The binder, a 64-residue minibinder, covered a surface of strands and loops on a putative DNA-binding protein of the MmcQ/YjbR family from Dielma fastidiosa. Aromatic and aliphatic side chains lay there among polar and charged ones. All structures and changes in binding described here came from computational prediction rather than experiment.

Target sequence (possibly one domain of the protein): MSNLINSIFKNKKVNLSKLEPFGFVLTETGYVFNQNLKDCELKLIIWISMSGELSAKVLDDYSEEPYTLHLTEGAAGSFVGNVKSQYEEILLSLAEQCYEPDVFHMSQALEVIEHVHNTYGDELEFLWKKSKSAVWRRKDNNKWYGVMLSITKRQLGLDGDDLIEIIDLRIQPEELESLADHQYYFPGYHMNKKHWLTIILDDSINLDEIKQRIAVSYQLASLK

Starting binder sequence: MKKLTKKQMQQLAEYLKKKGYKTYDQITLKDAKKVLGNLSEEVLESMLMQFATLAQEEYGDEVQ

A model of the two together, with the target as the first chain:
């Protein structure tokens, strides 16, 4: 149960204003959603607190007591599968309709996102479901000028499994060749390593320099 | 990390044209798996990003 909820809602944040249109009712302790499950005399109750904590339980429709048979591994078969399928379907619908991507949390990453919004009027686009990759593209030609990712240090060739947040930016190949040091400036992660630069958004490079690099990348995305 | 080949790039571009996509970066991991085979999602994502940026450099933004 918790593994399914964690899987569905990982890297997402609830937009509370969308909960009532979905069918939640505001109470003293947060938002509550009720739905009867089809063909099984059970109902699903979902609670979401004002801080965004989610809890889901299946209850006996008649007695309203917690019904735990759906949690036992020994209750295999079409009934359990039907209950699990409906449970998952409702949670997926909730995530789709009421949750927004919430992948980037490092302070410098948030400052970069704010800068791009304020300067270019652009929002991150998450291109794939479950991807930790998001892009900015120019409105006039749809070319990418920035890619943000949440990855492990190991994925960038560094020691450790700590999560880091990075930005990929366009760069002239000649400048990349002289600039890349595998400490502050890296050849582009997941990108063409001749035309893209990676920077870790951990304050090791000051924000003003990153802003300038974004401006260069934006301009390079206009060429051709 | 594996480099996207010219053949793989042509296969992806033809797939997008056949599917009626407007831009090369609309491709999904499911699409890439169908074209490139059974690779890990990390490798497929890398190849998608290489494709999206290389196709834009080679062909422009829009699928012809």
């Amino acid at each position: 149960m918790s593994n399914l909820i964690n899987s569905i809602f990982k890297n997402k944040k609830v937009n509370l204003s969308k909960l009532e249109p979905f069918g939640f009712v505001l109470t003293e302790t947060g938002y509550v959603f009720n739905q009867n499950l089809k063909d099984c005399e059970l109902k699903l109750i979902i609670w979401i607190s004002m801080s965004g904590e989610l809890s889901a339980k299946v209850l006996d429709d008649y007695s309203e007591e917690p019904y735990t048979l759906h949690l036992t591994e020994g209750a295999a078969g079409s009934f359990v599968g039907n209950v699990k399928s409906q449970y998952e379907e409702i949670l997926l619908s909730l995530a789709e309709q009421c949750y927004e991507p919430d992948v980037f949390h490092m302070s410098q990453a948030l400052e970069v996102i704010e800068h791009v919004h304020n300067t270019y009027g652009d929002e991150l686009e998450f291109l794939w479901k479950k991807s930790k990759s998001a892009v900015w593209r120019r409105k006039d030609n749809n070319k990418w000028y920035g890619v943000m990712l949440s990855i492990t240090k190991r994925q960038l060739g560094l020691d450790g499994d700590d999560l880091i947040e990075i930005i990929d930016l366009r760069i002239q190949p000649e400048e990349l060749e002289s600039l890349a040091d595998h400490q502050y400036y890296f050849p582009g992660y997941h990108m063409n390593k001749k035309h893209w630069l990676t920077i870790i958004l951990d304050d090791s490079i000051n924000l003003d320099e990153i802003k300038q690099r974004i401006a260069v990348s934006y301009q390079l995305a206009s060429l051709k | 990390m594996k480099k996207l080949t010219k053949k793989q790039m042509q296969q992806l571009a033809e797939y997008l044209k056949k599917k009626g996509y407007k831009t090369y970066d609309q491709i999904t991991l499911k699409d890439a798996k169908k074209v490139l085979g059974n690779l890990s999602e990390e490798v497929l994502e890398s190849m998608l990003m290489q494709f999206a940026t290389l196709a834009q450099e080679e062909y422009g933004d829009e699928v012809q």

The binder's third helix supplied most of the starting interface, with additional contacts from its second helix and loops. Each variant was compared with the parent sequence, meaning the best design up to that point.

## Variant 1: E58F

E58, in the binder's third helix, had no persistent contact with the target. Its substitution with phenylalanine was predicted to be neutral, and the parent sequence was kept.

F58 found no partner either, although binder M49 gained a contact with target V147. A large hydrophobic side chain probably offered little where it had nothing to lie against.

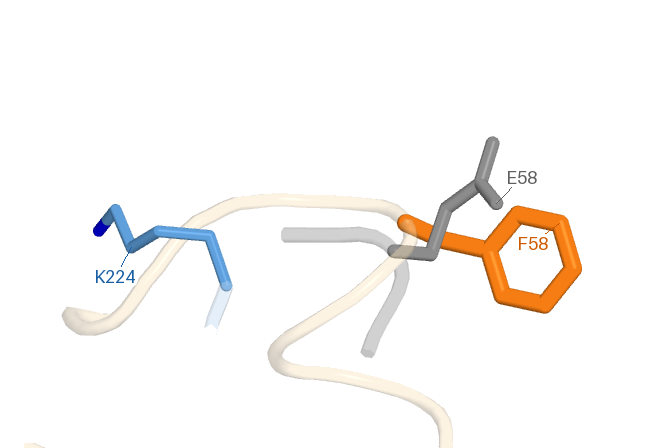
E58F is shown with target K224, with the old side chain in gray, the new one in orange and the target in blue. Throughout, dashed lines are the polar contacts of just the one model drawn; only those that persist from model to model count as bonds in the text.

## Variant 2: L29K

L29, in the binder's second helix, rested against target W128. With lysine in its place, predicted affinity rose, and L29K entered the parent sequence.

K29 made no lasting target contact. Elsewhere, the backbone of binder E42 gained a hydrogen bond to target H190, and binder Q50 met target M191. The benefit may have come from a small adjustment in how the binder sat, rather than from any interaction of the lysine itself.

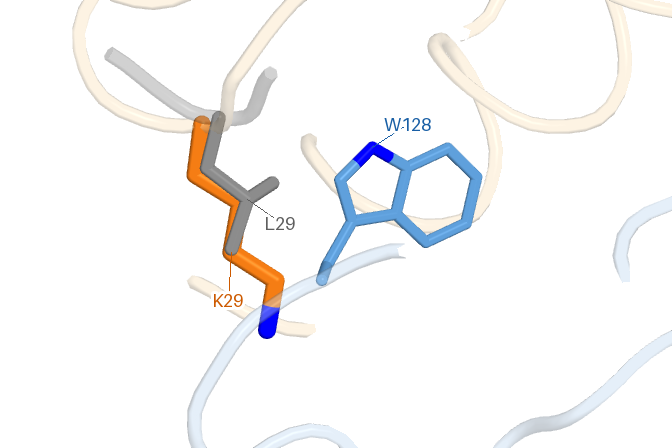
L29K is shown beside target W128.

## Variant 3: E42D and Q50S

Two side chains in the third helix were shortened. Binder E42 had hydrogen-bonded to target Q155 and, through its backbone, to H190, while binder Q50 had leaned on target M191. Predicted binding was greatly reduced, and both substitutions were discarded.

The variant could not be placed reliably on the target, so its contacts were unknown. Either shorter side chain might have fallen short of its partner, and this variant could not separate their effects.

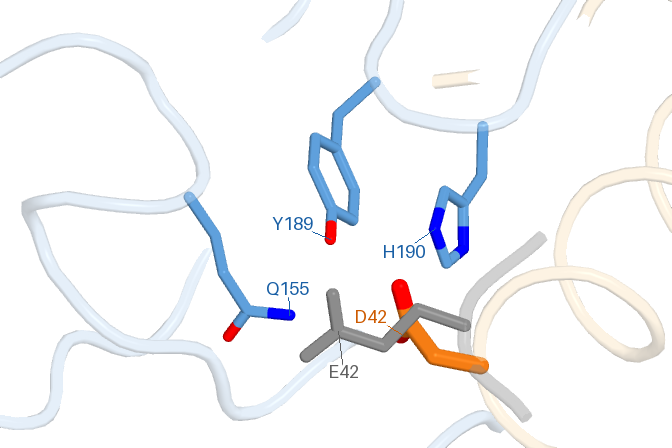
E42D is shown with target Q155, Y189 and H190.

## Variant 4: T23L

Binder T23 sat in a loop without consistently touching the target. Leucine there was predicted to be beneficial and was carried forward.

L23 reached target N142, and binder Q56 gained contact with target K143 and a hydrogen bond to the backbone of N141. In exchange, binder E42 and E45 lost contacts with target H190, and binder D61 lost a hydrogen bond to N142. The larger nonpolar side chain may have helped seat the binder against the target loop containing N142.

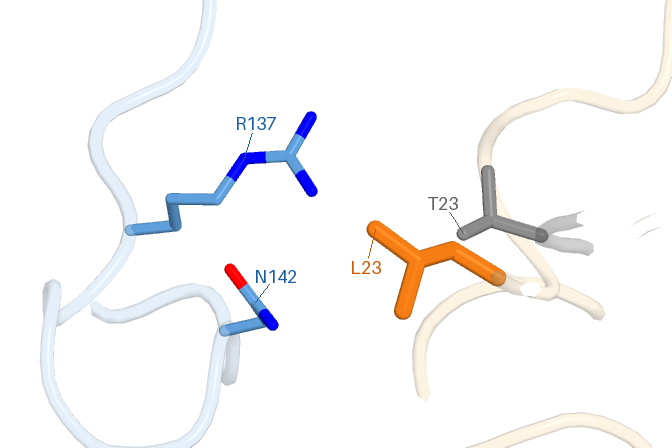
T23L is shown with target R137 and N142.

## Variant 5: L54E and E58K

Both positions lay in the binder's third helix, where L54 touched target N192 and E58 had no regular partner. Predicted binding was improved, and the pair joined the parent sequence.

E54 hydrogen-bonded to N192, whereas K58 remained free of the target. Binder D25 also gained packing against target R137, and binder E45 recovered its contact with H190. A carboxylate plausibly suited the asparagine amide better than leucine had, and E54 and K58, a helical turn apart, might have stabilized the helix. Neither substitution could be credited alone.

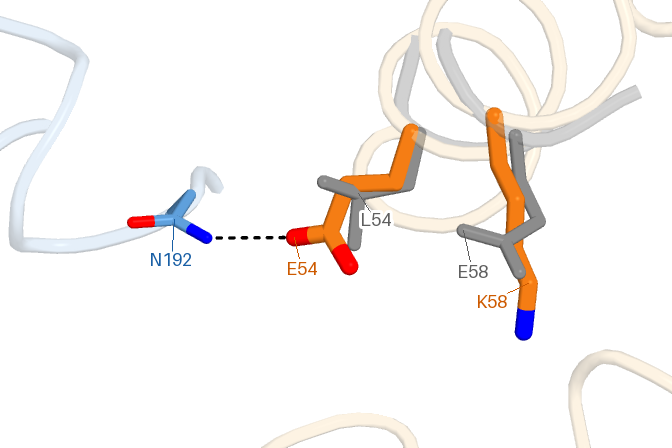
L54E and E58K are shown with target N192.

## Variant 6: D25W

D25, in a binder loop, formed a salt bridge with target R137 and a hydrogen bond with W144, and lay against both of these and L127. When tryptophan replaced it, predicted affinity fell, so aspartate stayed.

W25 still touched L127 and R137 but lost the salt bridge and all contact with W144. Binder E42 regained its backbone hydrogen bond to target H190. Aromatic bulk apparently could not replace the polar interactions of the small carboxylate.

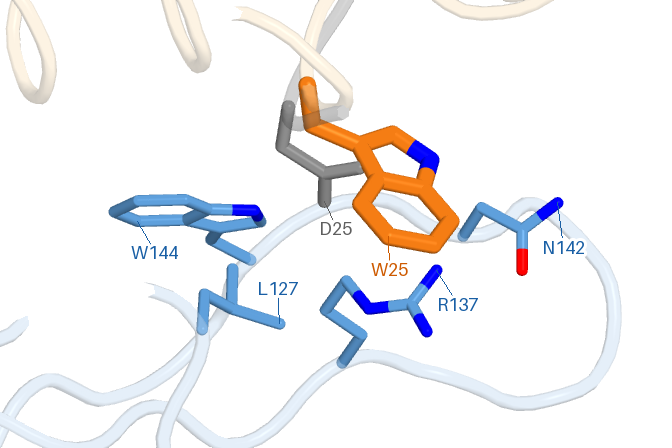
D25W is shown among target L127, R137, N142 and W144.

## Variant 7: E42D

Binder E42, now hydrogen-bonded to target Q155 and Y189, was shortened to aspartate on its own. Predicted binding was essentially unchanged, and the parent retained glutamate.

D42 kept both hydrogen bonds and added one to target H190, so this site seemed to accept either acidic side chain. That cast suspicion on Q50S, or on the combination, in variant 3, although the parent had changed in the meantime.

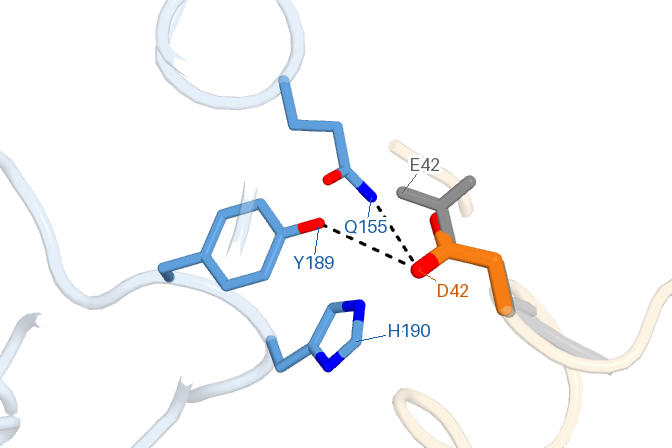
E42D is shown beside target Q155, Y189 and H190.

## Variant 8: D25E

This substitution added a methylene group to binder D25, which was nestled among target L127, R137 and W144. It was predicted to be strongly deleterious and was not kept.

E25 preserved the salt bridge to R137 but lost the packing and the hydrogen bond to W144. Farther away, binder E42 lost its hydrogen bond to target Y189, S46 lost its bond to the H190 backbone, and M49 parted from V147. Charge alone was evidently insufficient, and the longer side chain may have pushed the binder out of register.

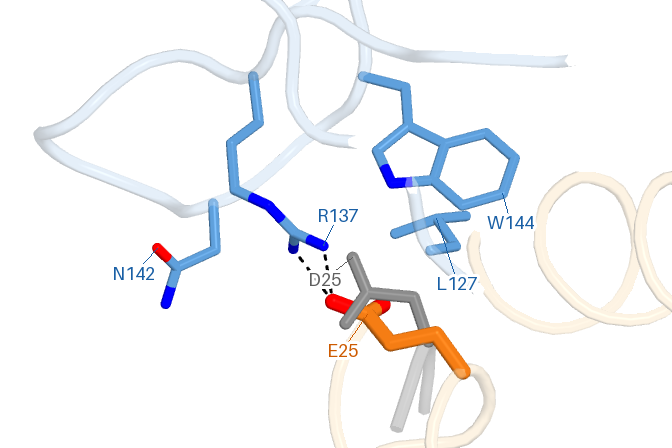
D25E is shown with target L127, R137, N142 and W144.

## Variant 9: K29R, L48K and E54Q

In the parent, binder K29 only grazed target W128 and S131, L48 lay against W128, and E54 hydrogen-bonded to N192. Predicted affinity fell sharply with these three substitutions, and none was retained.

No dependable binding arrangement emerged. L48K was a plausible cause, since it put a charge where a nonpolar side chain had covered a tryptophan ring, but the other two changes could not be excluded.

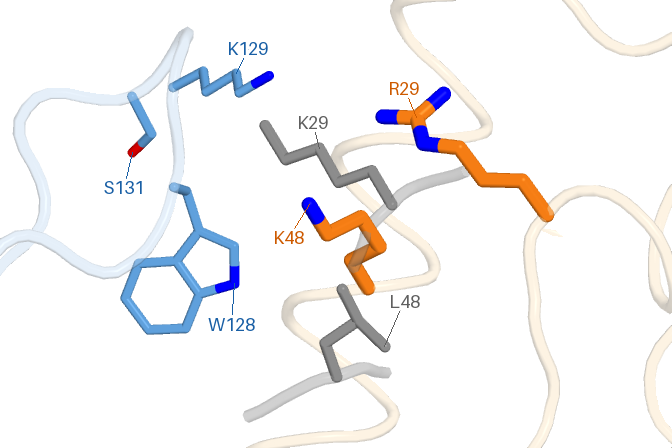
L48K and K29R are shown with target W128, K129 and S131.

## Variant 10: T53K

T53, in the binder's third helix, fitted against target W144, M191 and W196. Lysine brought a large reduction in predicted binding, and threonine remained.

The modelled complex was too uncertain to assign contacts. A long, charged side chain probably could not be accommodated in this hydrophobic hollow, particularly with the positive charge of target R170 nearby.

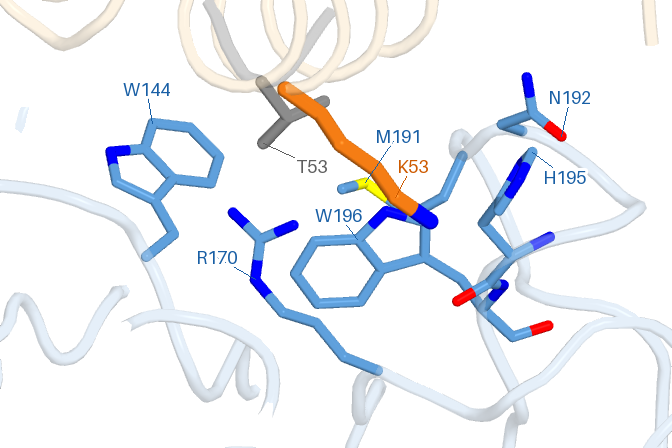
T53K, laid onto the earlier design's pose, is shown with target W144, R170, M191, N192, H195 and W196.

## Variant 11: L48I, D61A and E62Y

Binder L48 contacted target W128. In the binder's terminal loop, D61 brushed target K143 and E62 had no stable contact. Together the substitutions were predicted to be beneficial, and all three passed into the parent sequence.

I48 stayed against W128, A61 touched target N142, and Y62 hydrogen-bonded to N142. Binder Q56 gained packing against target W144 and hydrogen bonds to its backbone and to R170. Meanwhile, binder D25 lost packing against R137, E45 left W128, and S46 lost its bond to the H190 backbone. A less acidic tail may have settled more closely on the target, but no individual contribution was isolated.

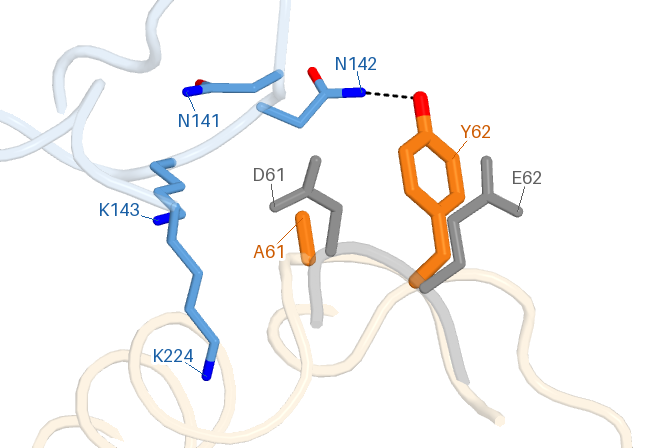
D61A and E62Y are shown with target N141, N142, K143 and K224.

## Variant 12: E45K and Y62R

Binder E45 hydrogen-bonded to target S131 and S133 and rested on H190, while binder Y62 hydrogen-bonded to N142. With basic residues at both positions, predicted binding was reduced, and the parent stood.

K45 kept the glutamate's partners, but R62 made no sustained contact, and binder M49 lost target V147. These losses could have explained the result, as could added positive charge near a lysine-bearing surface. The two substitutions were not tested separately.

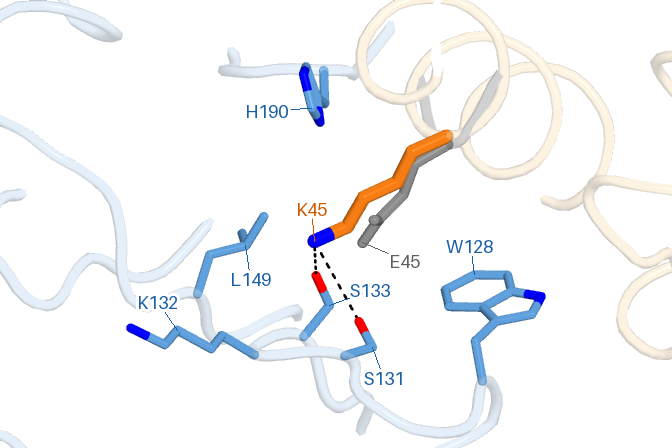
E45K is shown with target W128, S131, K132, S133, L149 and H190.

## Variant 13: M49V

M49 extended from the binder's third helix into a pocket formed by target W128, W144, V147, L149, H190 and M191. Valine caused predicted affinity to fall steeply and was rejected.

V49 reached only W128 and H190. Binder L23 gained contact with target N142, but E42 lost its bond to Y189, E45 left H190 and Q50 left M191. Although hydrophobic, valine was probably too short to fill the pocket, and its branching also made it less suited to a helix.

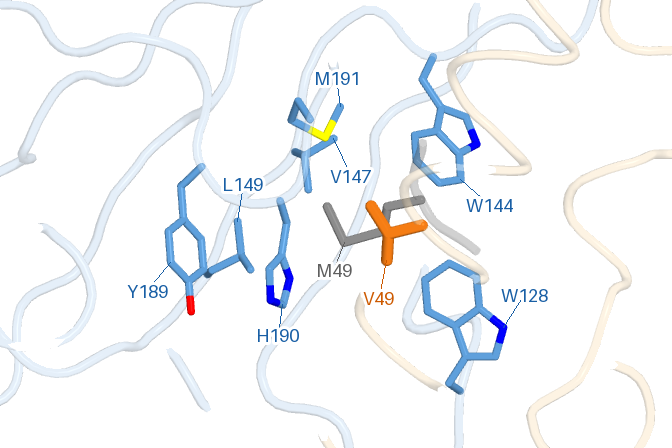
M49V is shown among target W128, W144, V147, L149, Y189, H190 and M191.

## Variant 14: L23M, D25E and E45L

Binder L23 lightly touched target R137 and N142, D25 engaged L127, R137 and W144, and E45 contacted S131, S133 and H190. The combination was predicted to be highly deleterious, leaving the parent unchanged.

M23 lay against N142. E25 maintained the salt bridge to R137 and, this time, the hydrogen bond to W144, but lost L127. L45 touched W128 and H190 and could not hydrogen-bond to the serines. D25E was suspect given its earlier result alone, though the lost serine bonds may also have mattered.

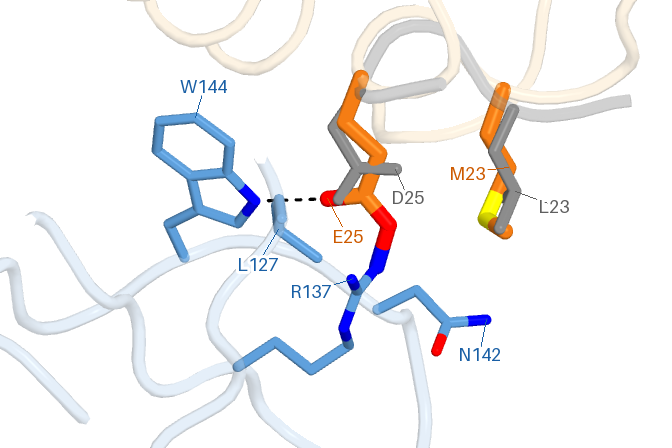
D25E and L23M are shown with target L127, R137, N142 and W144.

## Variant 15: E57V

E57, late in the binder's third helix, formed a salt bridge with target R170. Predicted affinity fell when it became valine, so glutamate was retained.

V57 made only marginal contact with target R170 and K224, and binder E45 lost contact with H190. A short nonpolar side chain was probably a poor match for these basic neighbors.

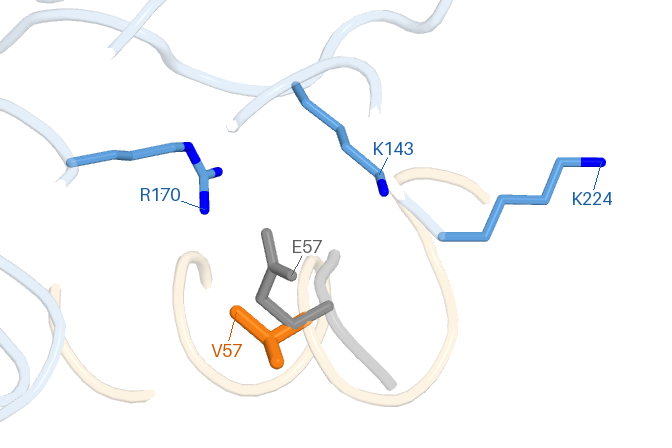
E57V is shown with target K143, R170 and K224.

## Variant 16: M49D and T53D

Binder M49 occupied the target's hydrophobic pocket, and T53, a turn along the helix, contacted target W144, M191 and W196. With aspartate at both, predicted binding was severely reduced, and the variant was dropped.

Its position on the target could not be established with confidence. Burying two carboxylates among largely nonpolar residues would probably have cost their hydration with little in return.

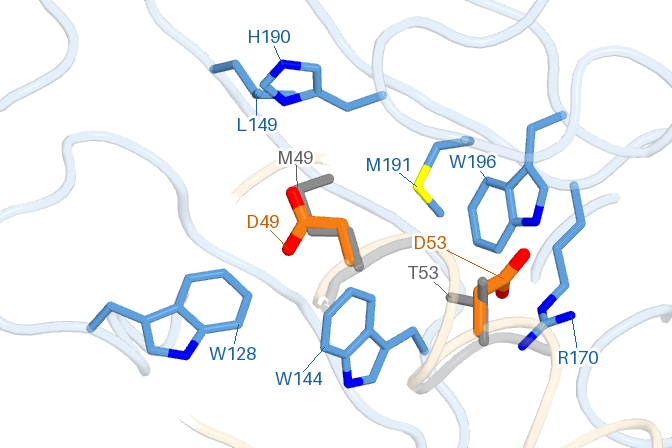
M49D and T53D, laid onto the earlier design's pose, are shown with target W128, W144, L149, R170, H190, M191 and W196.

## The final design and the target's preferences

The best design was variant 11, which carried T23L, L29K, L48I, L54E, E58K, D61A and E62Y. Its predicted binding was greatly improved over the start, and its interface was modelled with confidence.

Final binder sequence: MKKLTKKQMQQLAEYLKKKGYKLYDQITKKDAKKVLGNLSEEVLESMIMQFATEAQEKYGAYVQ

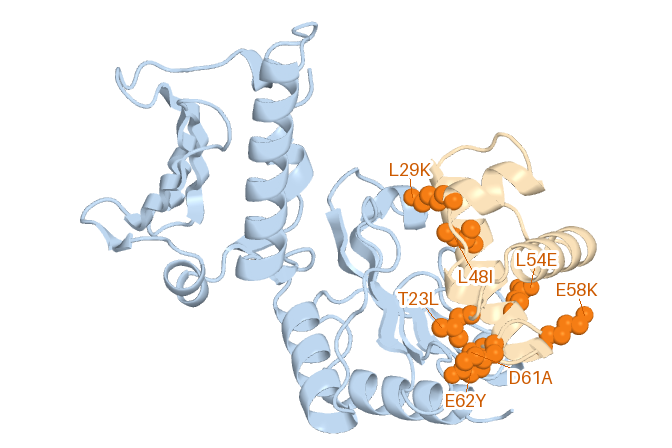
The final complex is shown with the target in pale blue, the binder in pale orange and the side chains that differ from the start as orange spheres.

The predictions favored a hydrophobic center on the binder's third helix: a long nonpolar side chain at 49 for the pocket around target W144, V147 and L149, a small uncharged one at 53 against W196, and leucine or isoleucine at 48 against W128. Around it, they favored precisely placed acids, namely aspartate at 25 for target R137 and W144, glutamate at 57 for R170, and either acid at 42 for Q155 and Y189. Binder E45, Q50 and Q56 also contributed contacts, but were never changed alone.

The predicted gains came from the margins, with lysine at 29 and leucine at 23 each helping individually. Glutamate at 54, facing target N192, and alanine and tyrosine at 61 and 62, facing N142, were favored only as parts of combinations. The changes to avoid, according to the predictions, were shortening M49, putting charge into the hydrophobic center, enlarging D25 even with its charge preserved, and removing the acidic partner of target R170.